The target was 1,4-dihydroxy-2-naphthoyl-CoA hydrolase from Planctomycetaceae, possibly a single domain of it.

Target sequence: MTEPFVTHRRVEFSDTDMAGIVHFAKFYHYMESAEAEYFRSLGMTLANRVSHGPSYGWPRVSTSCNYKAPAYFEDVLELRMWVERVGVKSLSLIFEFWREELHLATGKVKCAYCKFVPGEPIKSLEIPQKWVTEFEKIQYPFN

Starting minibinder sequence: SEPEKLVKELLSDPEVQKFVRETYKKTGSFYKVIKEFYKEYLKDEDYEKVLDAIDQALDEFLFG

Here is the predicted structure of the unmutated complex.
């Protein structure tokens, strides 16, 4: 069974809404932070900036989140992340949000590897093979 | 678009569908399926012009 990348997030006061629960939109920020941590663990970054020449990053193509139960102020969320699939230019991630043994939500992020040159349109690029190899090690265990 | 129609027409063929499914089953790699599909069926086309169409159509076919 493929082990996920795991990270944790304490729900802060500013994350919650009038109902005392995490605002639905904050889950997307949690997913992005977890992705960034995973990338850093591989010696990668979500975006790099250079003074001269092109910059590289992973713009979001689509995102979704399905909610099963609320998360509350002071909860410590366990985020479990896998690669759903990796294509030539795109990476699709799936996230499970847990509080202890309770599954709170499932989210998905699809992003594409892109080059940025000021004054030019964003251009998608082929993902380097060494990164594809790493992504394929952590594929979601579908039944 | 013309690349999208071309790839969808190819995928209407049961033999092409079989190739895609078997390649994915053998490799476990969507990345490799995209590469092999291009090599097998579209090698005479400009790779950059057709790649997005291949990715989109194969993603829907395998995972949609």
């Amino acid at each position: 069974m493929t082990e996920p990348f795991v990270t944790h997030r304490r729900v802060e006061f500013s994350d919650t809404d009038m109902a005392g629960i995490v605002h639905f939109a904050k889950f997307y920020h949690y997913m992005e932070s977890a992705e960034a941590e995973y990338f850093r663990s591989l010696g990668m970054t979500l975006a790099n900036r250079v003074s001269h020449g092109p910059s590289y990053g992973w713009p979001r193509v689509s995102t979704s989140c399905n909610y099963k139960a609320p998360a509350y102020f002071e909860d410590v969320l366990e985020l479990r992340m896998w690669v759903e699939r990796v294509g030539v230019k795109s990476l699709s991630l799936i996230f499970e949000f847990w509080r202890e043994e309770l599954h709170l939500a499932t989210g998905k992020v699809k992003c594409a590897y892109c080059k940025f040159v000021p004054g030019e349109p964003i251009k998608s690029l082929e993902i380097p093979q060494k990164w594809v190899t790493e992504f394929e090690k952590i594929q979601y265990p579908f039944n | 678009s013309e690349p999208e129609k071309l790839v969808k027409e190819l995928l209407s063929d049961p033999e092409v569908q079989k190739f895609v499914r078997e390649t994915y089953k053998k490799t476990g790699s969507f990345y490799k399926v995209i590469k092999e599909f291009y090599k097998e069926y579209l090698k005479d086309e400009d790779y950059e012009k057709v790649l997005d169409a291949i990715d989109q159509a194969l993603d829907e076919f395998l995972f949609g």

All structures and binding outcomes described here were computed rather than measured.

The first variant, I to V at position 34 with L to I at position 51, was predicted to be a far stronger binder than the starting design and became the current lead. In binder helix 3, V34 kept its contact with target V88 but left G87; in helix 4, I51 kept target V88 but left K89. Although some other packing was also lost, binder D55 gained a hydrogen bond to the target V88 backbone, suggesting that the helices sat more favorably against this loop.

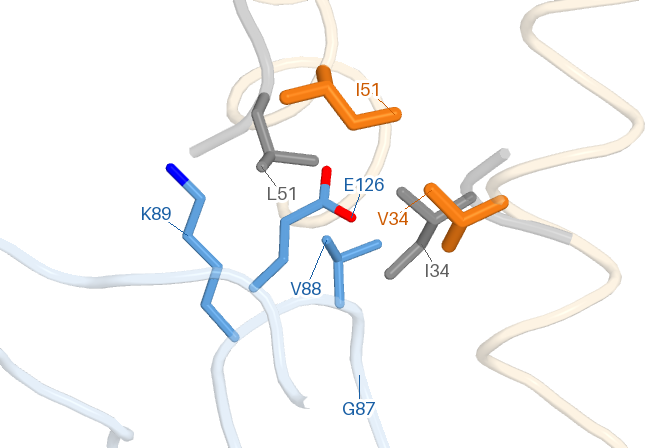
I to V at position 34 and L to I at position 51, with old side chains gray, new ones orange and target G87, V88, K89 and E126 blue. Each close-up shows one of several predicted models, with close polar atoms joined by dashes; the text goes by what most predictions agree on, which may be fewer bonds.

Y to R at position 31 with F to D at position 63 produced much weaker predicted binding. In helix 3, R31 preserved the backbone hydrogen bond to target V86 and added backbone contacts and a salt bridge to E126, but lost Q129. In helix 4, D63 replaced aromatic packing against target R85 with a salt bridge, while approaching the like-charged E84. That repulsion may have contributed, as may the separation of binder Y47 from target E126.

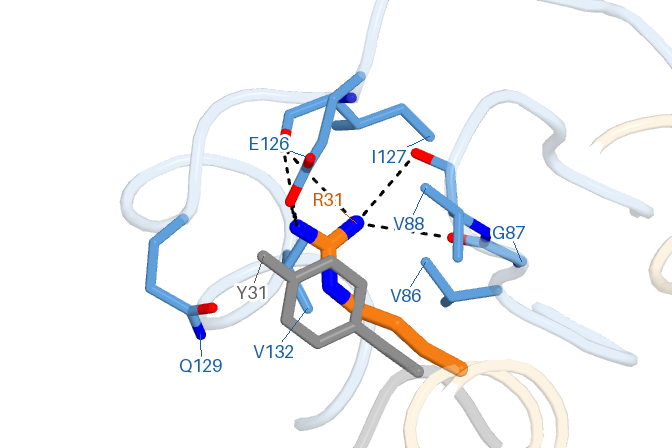
Y to R at position 31, beside target V86, G87, V88, E126, I127 and Q129.

Set against the current lead, S to R at position 29 with D to P at position 59 was far inferior in modelled binding. Binder loop residue S29 had hydrogen-bonded to target E136, and D59 had paired with target R85. No reliable complex emerged, but proline removed a complementary charge and probably disturbed helix 4.

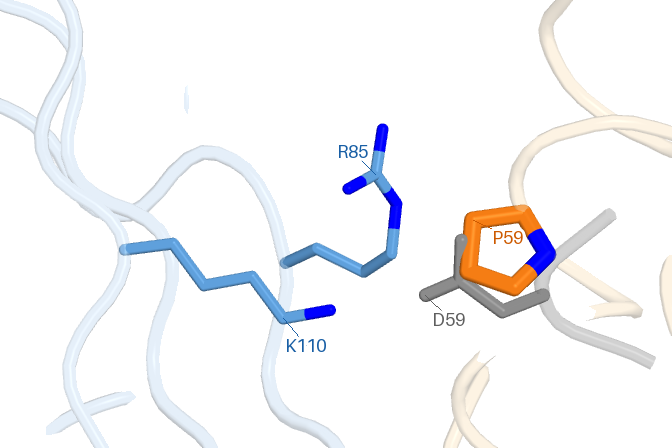
D to P at position 59, with target R85 and K110.

With F to I at position 30 and Y to D at position 31, binding was predicted to weaken sharply. Binder F30 had rested against target G87, and Y31 against V88, Q129 and V132. The variant could not be placed with certainty; plausibly, smaller side chains, one of them charged, were poor substitutes for the rings covering this surface.

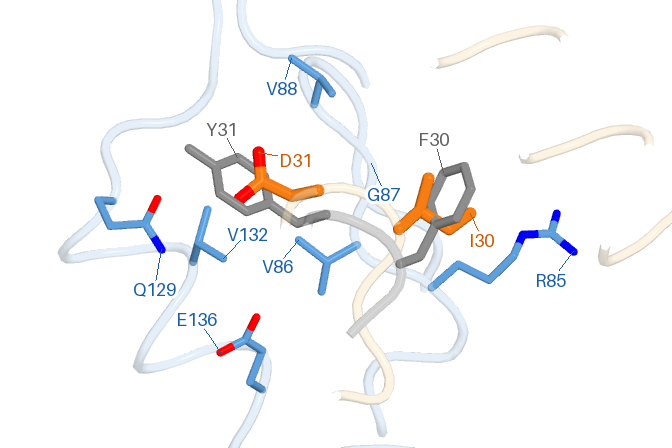
F to I at position 30 and Y to D at position 31, near target G87, V88, Q129 and V132.

When Y to E at position 31 and F to W at position 63 were introduced, computed binding declined steeply. The original binder rings had lain against target V88, Q129 and V132 and against R85, respectively. The new arrangement was uncertain, so a carboxylate beside the valines and excess bulk beside the arginine remained only possible causes.

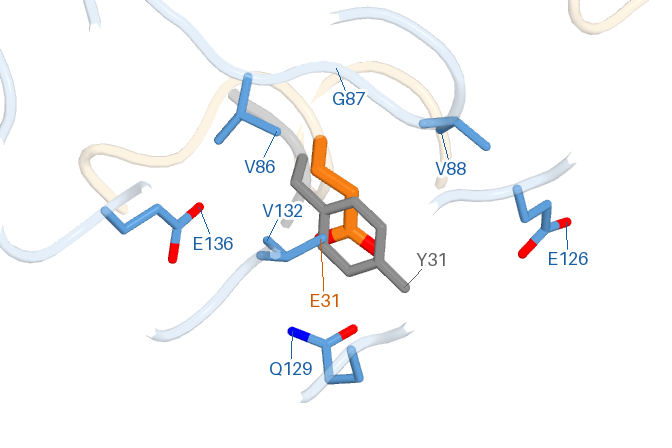
Y to E at position 31, with target V88, E126, Q129 and V132.

V to I at position 34 with D to E at position 55 gave a stronger predicted binder, which became the current lead. The restored I34 again touched target G87 as well as V88. In helix 4, D55 had hydrogen-bonded only to the target V88 backbone, whereas E55 reached the backbones of V88, K89 and S90 and the S90 side chain. Its extra methylene probably let the carboxylate settle into the loop, although the mutations were not tested separately. Binder D59 also gained a salt bridge to target K110.

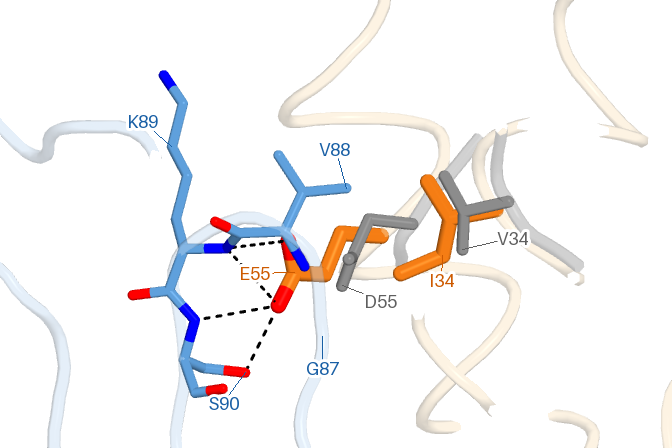
V to I at position 34 and D to E at position 55, against target G87, V88, K89 and S90.

E to K at position 40 with E to D at position 55 resulted in far weaker modelled binding. Position 40, in helix 3, made no persistent target contact with either side chain. D55 retained the hydrogen bond to the target V88 backbone but lost those to K89 and S90. Shorter reach was the likelier explanation, though an indirect effect of the charge reversal was not excluded.

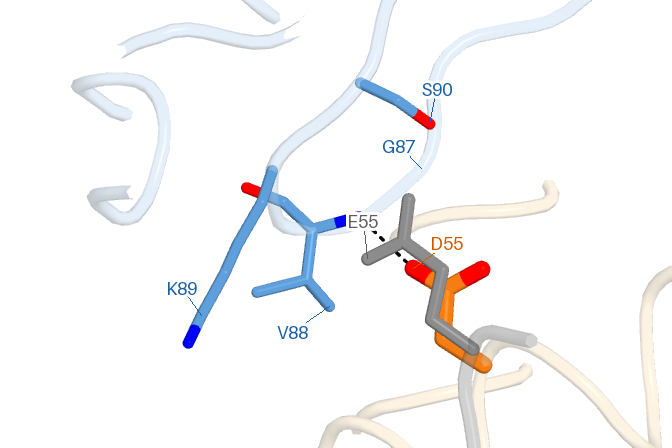
E to D at position 55, beside target G87, V88, K89 and S90.

Compared with the current lead, I to L at position 34 with I to M at position 51 was inferior in predicted binding. L34 touched target G87 and V88 just as isoleucine had, and M51 packed against V88, which I51 had only grazed. These contacts did not explain the decline.

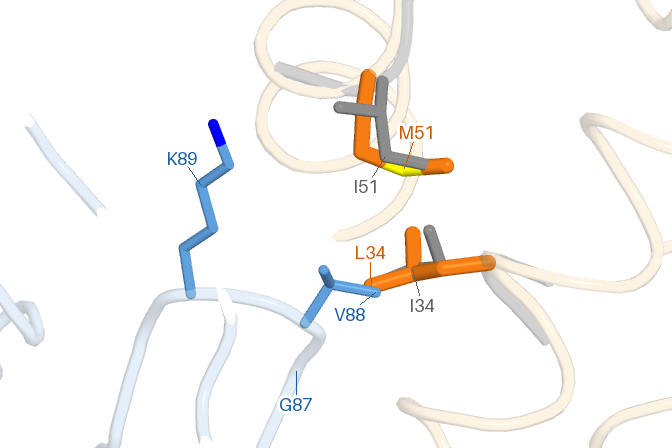
I to L at position 34 and I to M at position 51, near target G87, V88 and K89.

Introducing G to D at position 28 and D to L at position 59 was predicted to weaken binding greatly. In the binder loop, D28 kept the backbone hydrogen bond to target Q139 and added one from its side chain. L59 still lay against target R85 but could not form the salt bridges to R85 and K110, and binder E55 lost the target S90 backbone. Packing alone seemed insufficient at this basic patch.

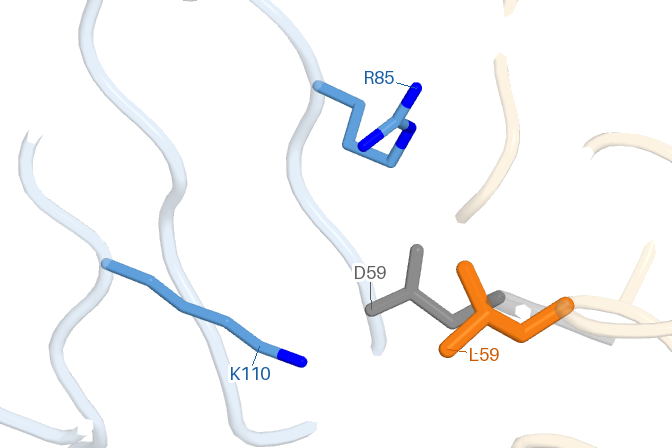
D to L at position 59, facing target R85 and K110.

When Y to I at position 31 was combined with I to F at position 51, computed binding fell markedly. I31 maintained nonpolar contact with target V88 and V132 but lost the backbone hydrogen bond to V86, while F51 pressed against V88 and K89. Binder G28 and S29 also lost their bonds to target Q139 and E136, suggesting a displacement that the added packing could not offset.

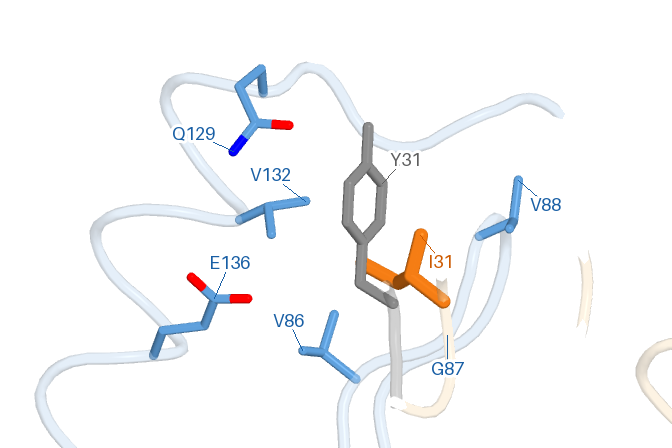
Y to I at position 31, with target V86, G87, V88, V132 and E136.

The variant with G to N at position 28 and E to Y at position 55 was a much weaker binder in the prediction. N28 preserved the backbone bond to target Q139. Y55 touched target G87 and hydrogen-bonded to K110, but gave up the bonds to V88, K89 and S90, and binder F30 and Y31 lost some packing. A bulky phenol apparently could not replace the carboxylate in this loop.

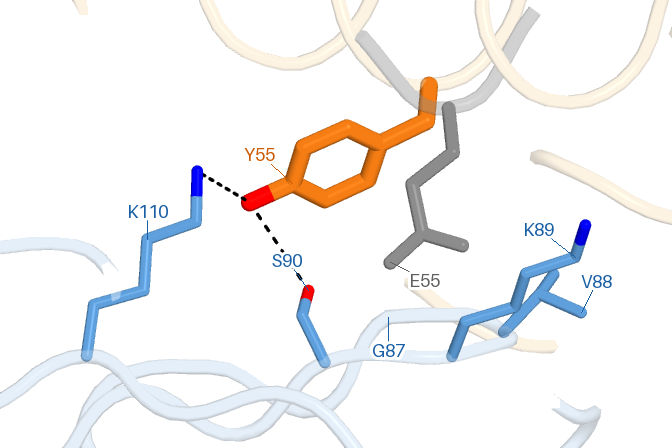
E to Y at position 55, near target G87, V88, K89, S90 and K110.

F to M at position 30 with D to R at position 59 produced far weaker computed binding. Binder F30 had covered target R85, V86 and G87, and D59 had paired with R85 and K110. No dependable binding geometry was obtained, but an arginine facing those basic residues would be expected to repel them.

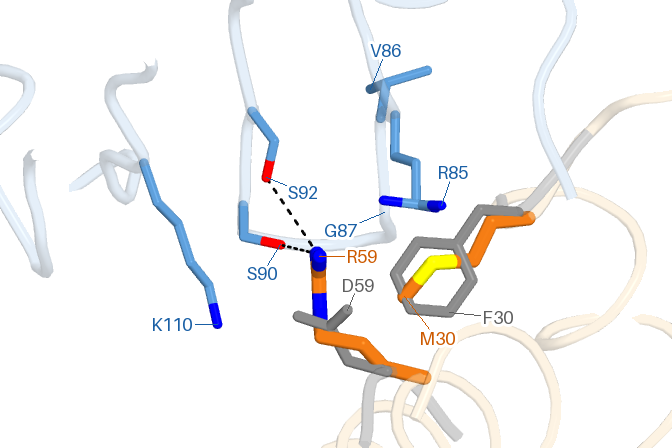
F to M at position 30 and D to R at position 59, with target R85, V86, G87 and K110.

Relative to the current lead, F to S at position 30 with F to D at position 63 showed greatly inferior predicted binding. S30 still touched target R85 but no longer reached V86 or G87, and D63 exchanged packing against R85 for a salt bridge. The added charge pair seemingly did not compensate for removing both rings from this strand.

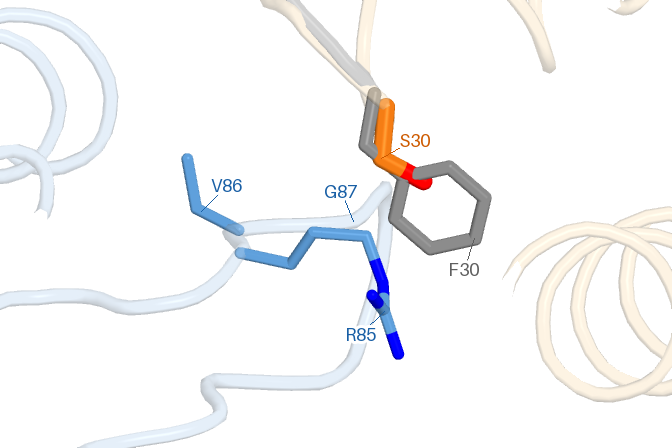
F to S at position 30, beside target R85, V86 and G87.

With I to G at position 34 and F to M at position 63, binding was expected to weaken substantially. Binder I34 had contacted target G87 and V88, and F63 had contacted R85. The variant's placement was unresolved, although glycine would remove the side chain facing the loop and could destabilize helix 3.

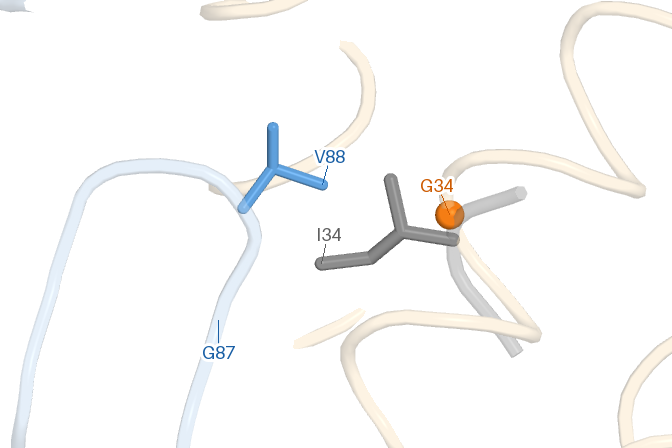
I to G at position 34, with target G87 and V88.

When I to A at position 51 and E to D at position 55 were introduced, modelled binding dropped sharply. A51, like I51, only brushed the target. D55 bonded to the side chains of target S90 and K110 instead of the loop backbone. New polar contacts appeared elsewhere, but binder G28, S29 and Y31 lost target Q139, E136 and V132, respectively. This again suggested that aspartate was too short to reproduce the glutamate's hold.

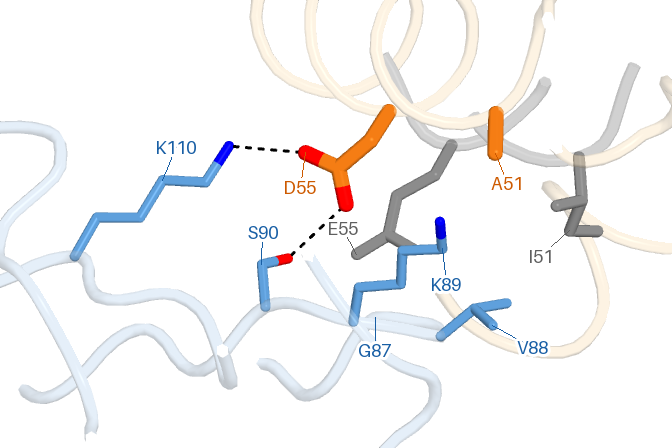
I to A at position 51 and E to D at position 55, near target V88, K89, S90 and K110.

F to Y at position 30 with E to P at position 55 made a far weaker predicted binder than the current lead. Y30 retained target R85 and G87 but lost V86. P55 made no lasting contact, forfeiting the hydrogen bonds to the target loop, and binder D59 lost its salt bridge to target K110. Proline may also have distorted helix 4.

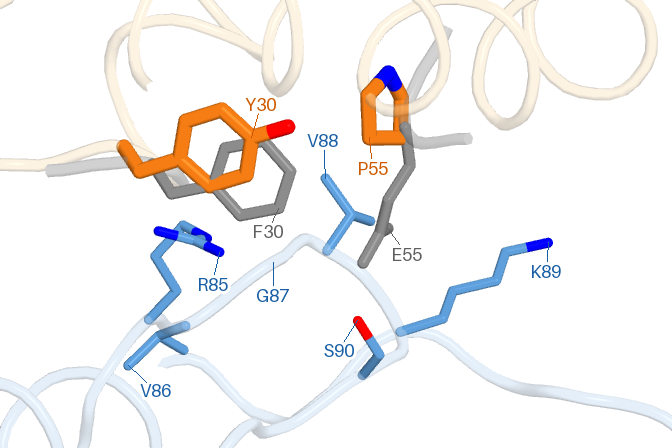
F to Y at position 30 and E to P at position 55, along target R85 through S90.

Y to F at position 31 with E to H at position 55 led to much weaker computed binding. The mutations removed the hydroxyl from a ring lying against target G87, V88, Q129 and V132, and the carboxylate that had bonded to V88, K89 and S90. Without a trustworthy model of the complex the cause was uncertain, though the result matched other replacements of E55.

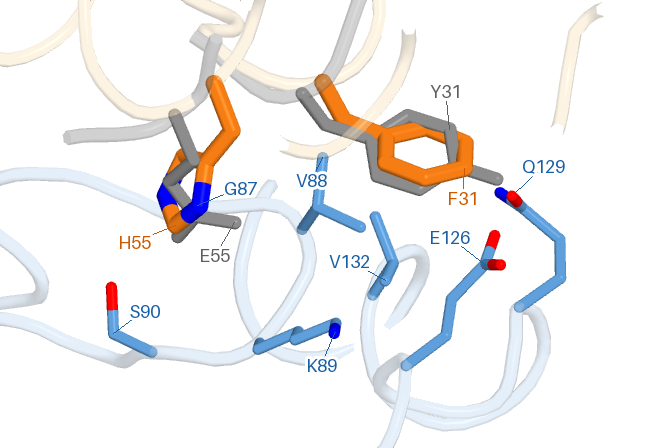
Y to F at position 31 and E to H at position 55, with target V88, K89, S90, Q129 and V132.

Set against the current lead, Y to R at position 31 with D to E at position 59 was indistinguishable in predicted binding and was not carried forward. E59 preserved the salt bridges to target R85 and K110. R31 kept the backbone bond to target V86 and most of the packing, adding a salt bridge to E126 and bonds to the G87, V88 and I127 backbones. These gains may have balanced the contacts lost by binder G28, S29 and Y47. The earlier decline with R31 might therefore have reflected its partner, D63, although the lead then was different.

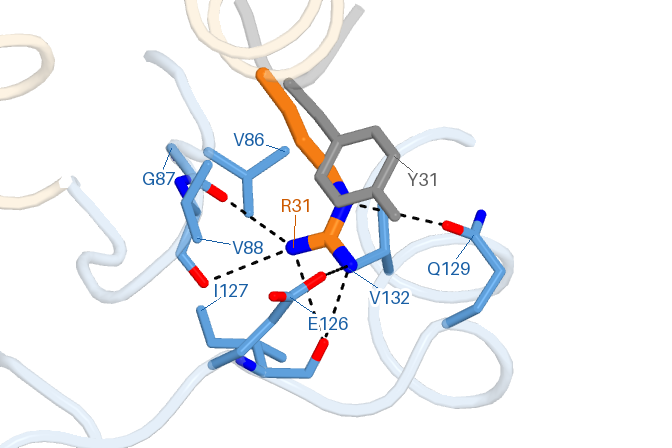
Y to R at position 31, among target V86, G87, V88, E126, I127 and V132.

The best design overall carried L to I at position 51 and D to E at position 55, with position 34 returned to isoleucine. Its interface was modelled with confidence, and its predicted binding far exceeded that of the starting design.

Final sequence: SEPEKLVKELLSDPEVQKFVRETYKKTGSFYKVIKEFYKEYLKDEDYEKVIDAIEQALDEFLFG

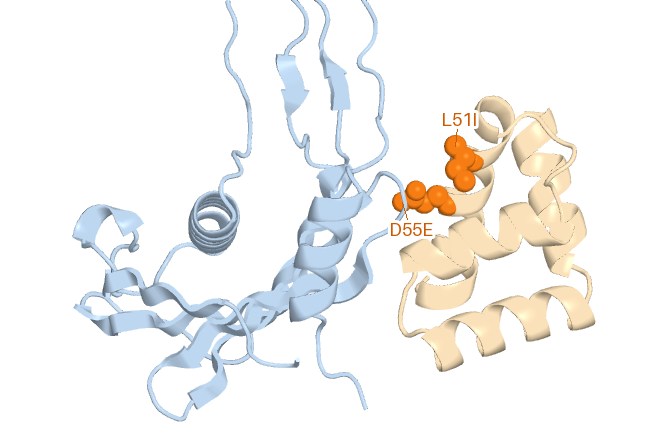
The final complex, with the target pale blue, the binder pale orange and the mutated side chains, I51 and E55, as orange spheres.

Overall, the predictions favored a binder that gripped the target segment from R85 to S90 with both acidic and nonpolar side chains. On helix 4, they favored glutamate at position 55, long enough to hydrogen-bond along the loop backbone, and an acid at position 59 to pair with target R85 and K110. The favored packing came from binder F30 and F63 near target R85 and from I34 against G87 and V88. Position 31 suited tyrosine, or arginine alongside E59, both of which kept the backbone bond to target V86 and covered V88 and V132. At the edges, binder G28 and S29 bonded to target Q139 and E136, K35 and Y47 to target E126, and D52 to target K89.

The predictions disfavored variants that replaced E55, removed the negative charge at position 59, replaced either interface phenylalanine, or put proline or glycine into the contacting helices. Variants with an acid at position 31 or a larger residue at position 51 also fared worse. Because every variant carried paired mutations, these preferences for individual positions remained inferences.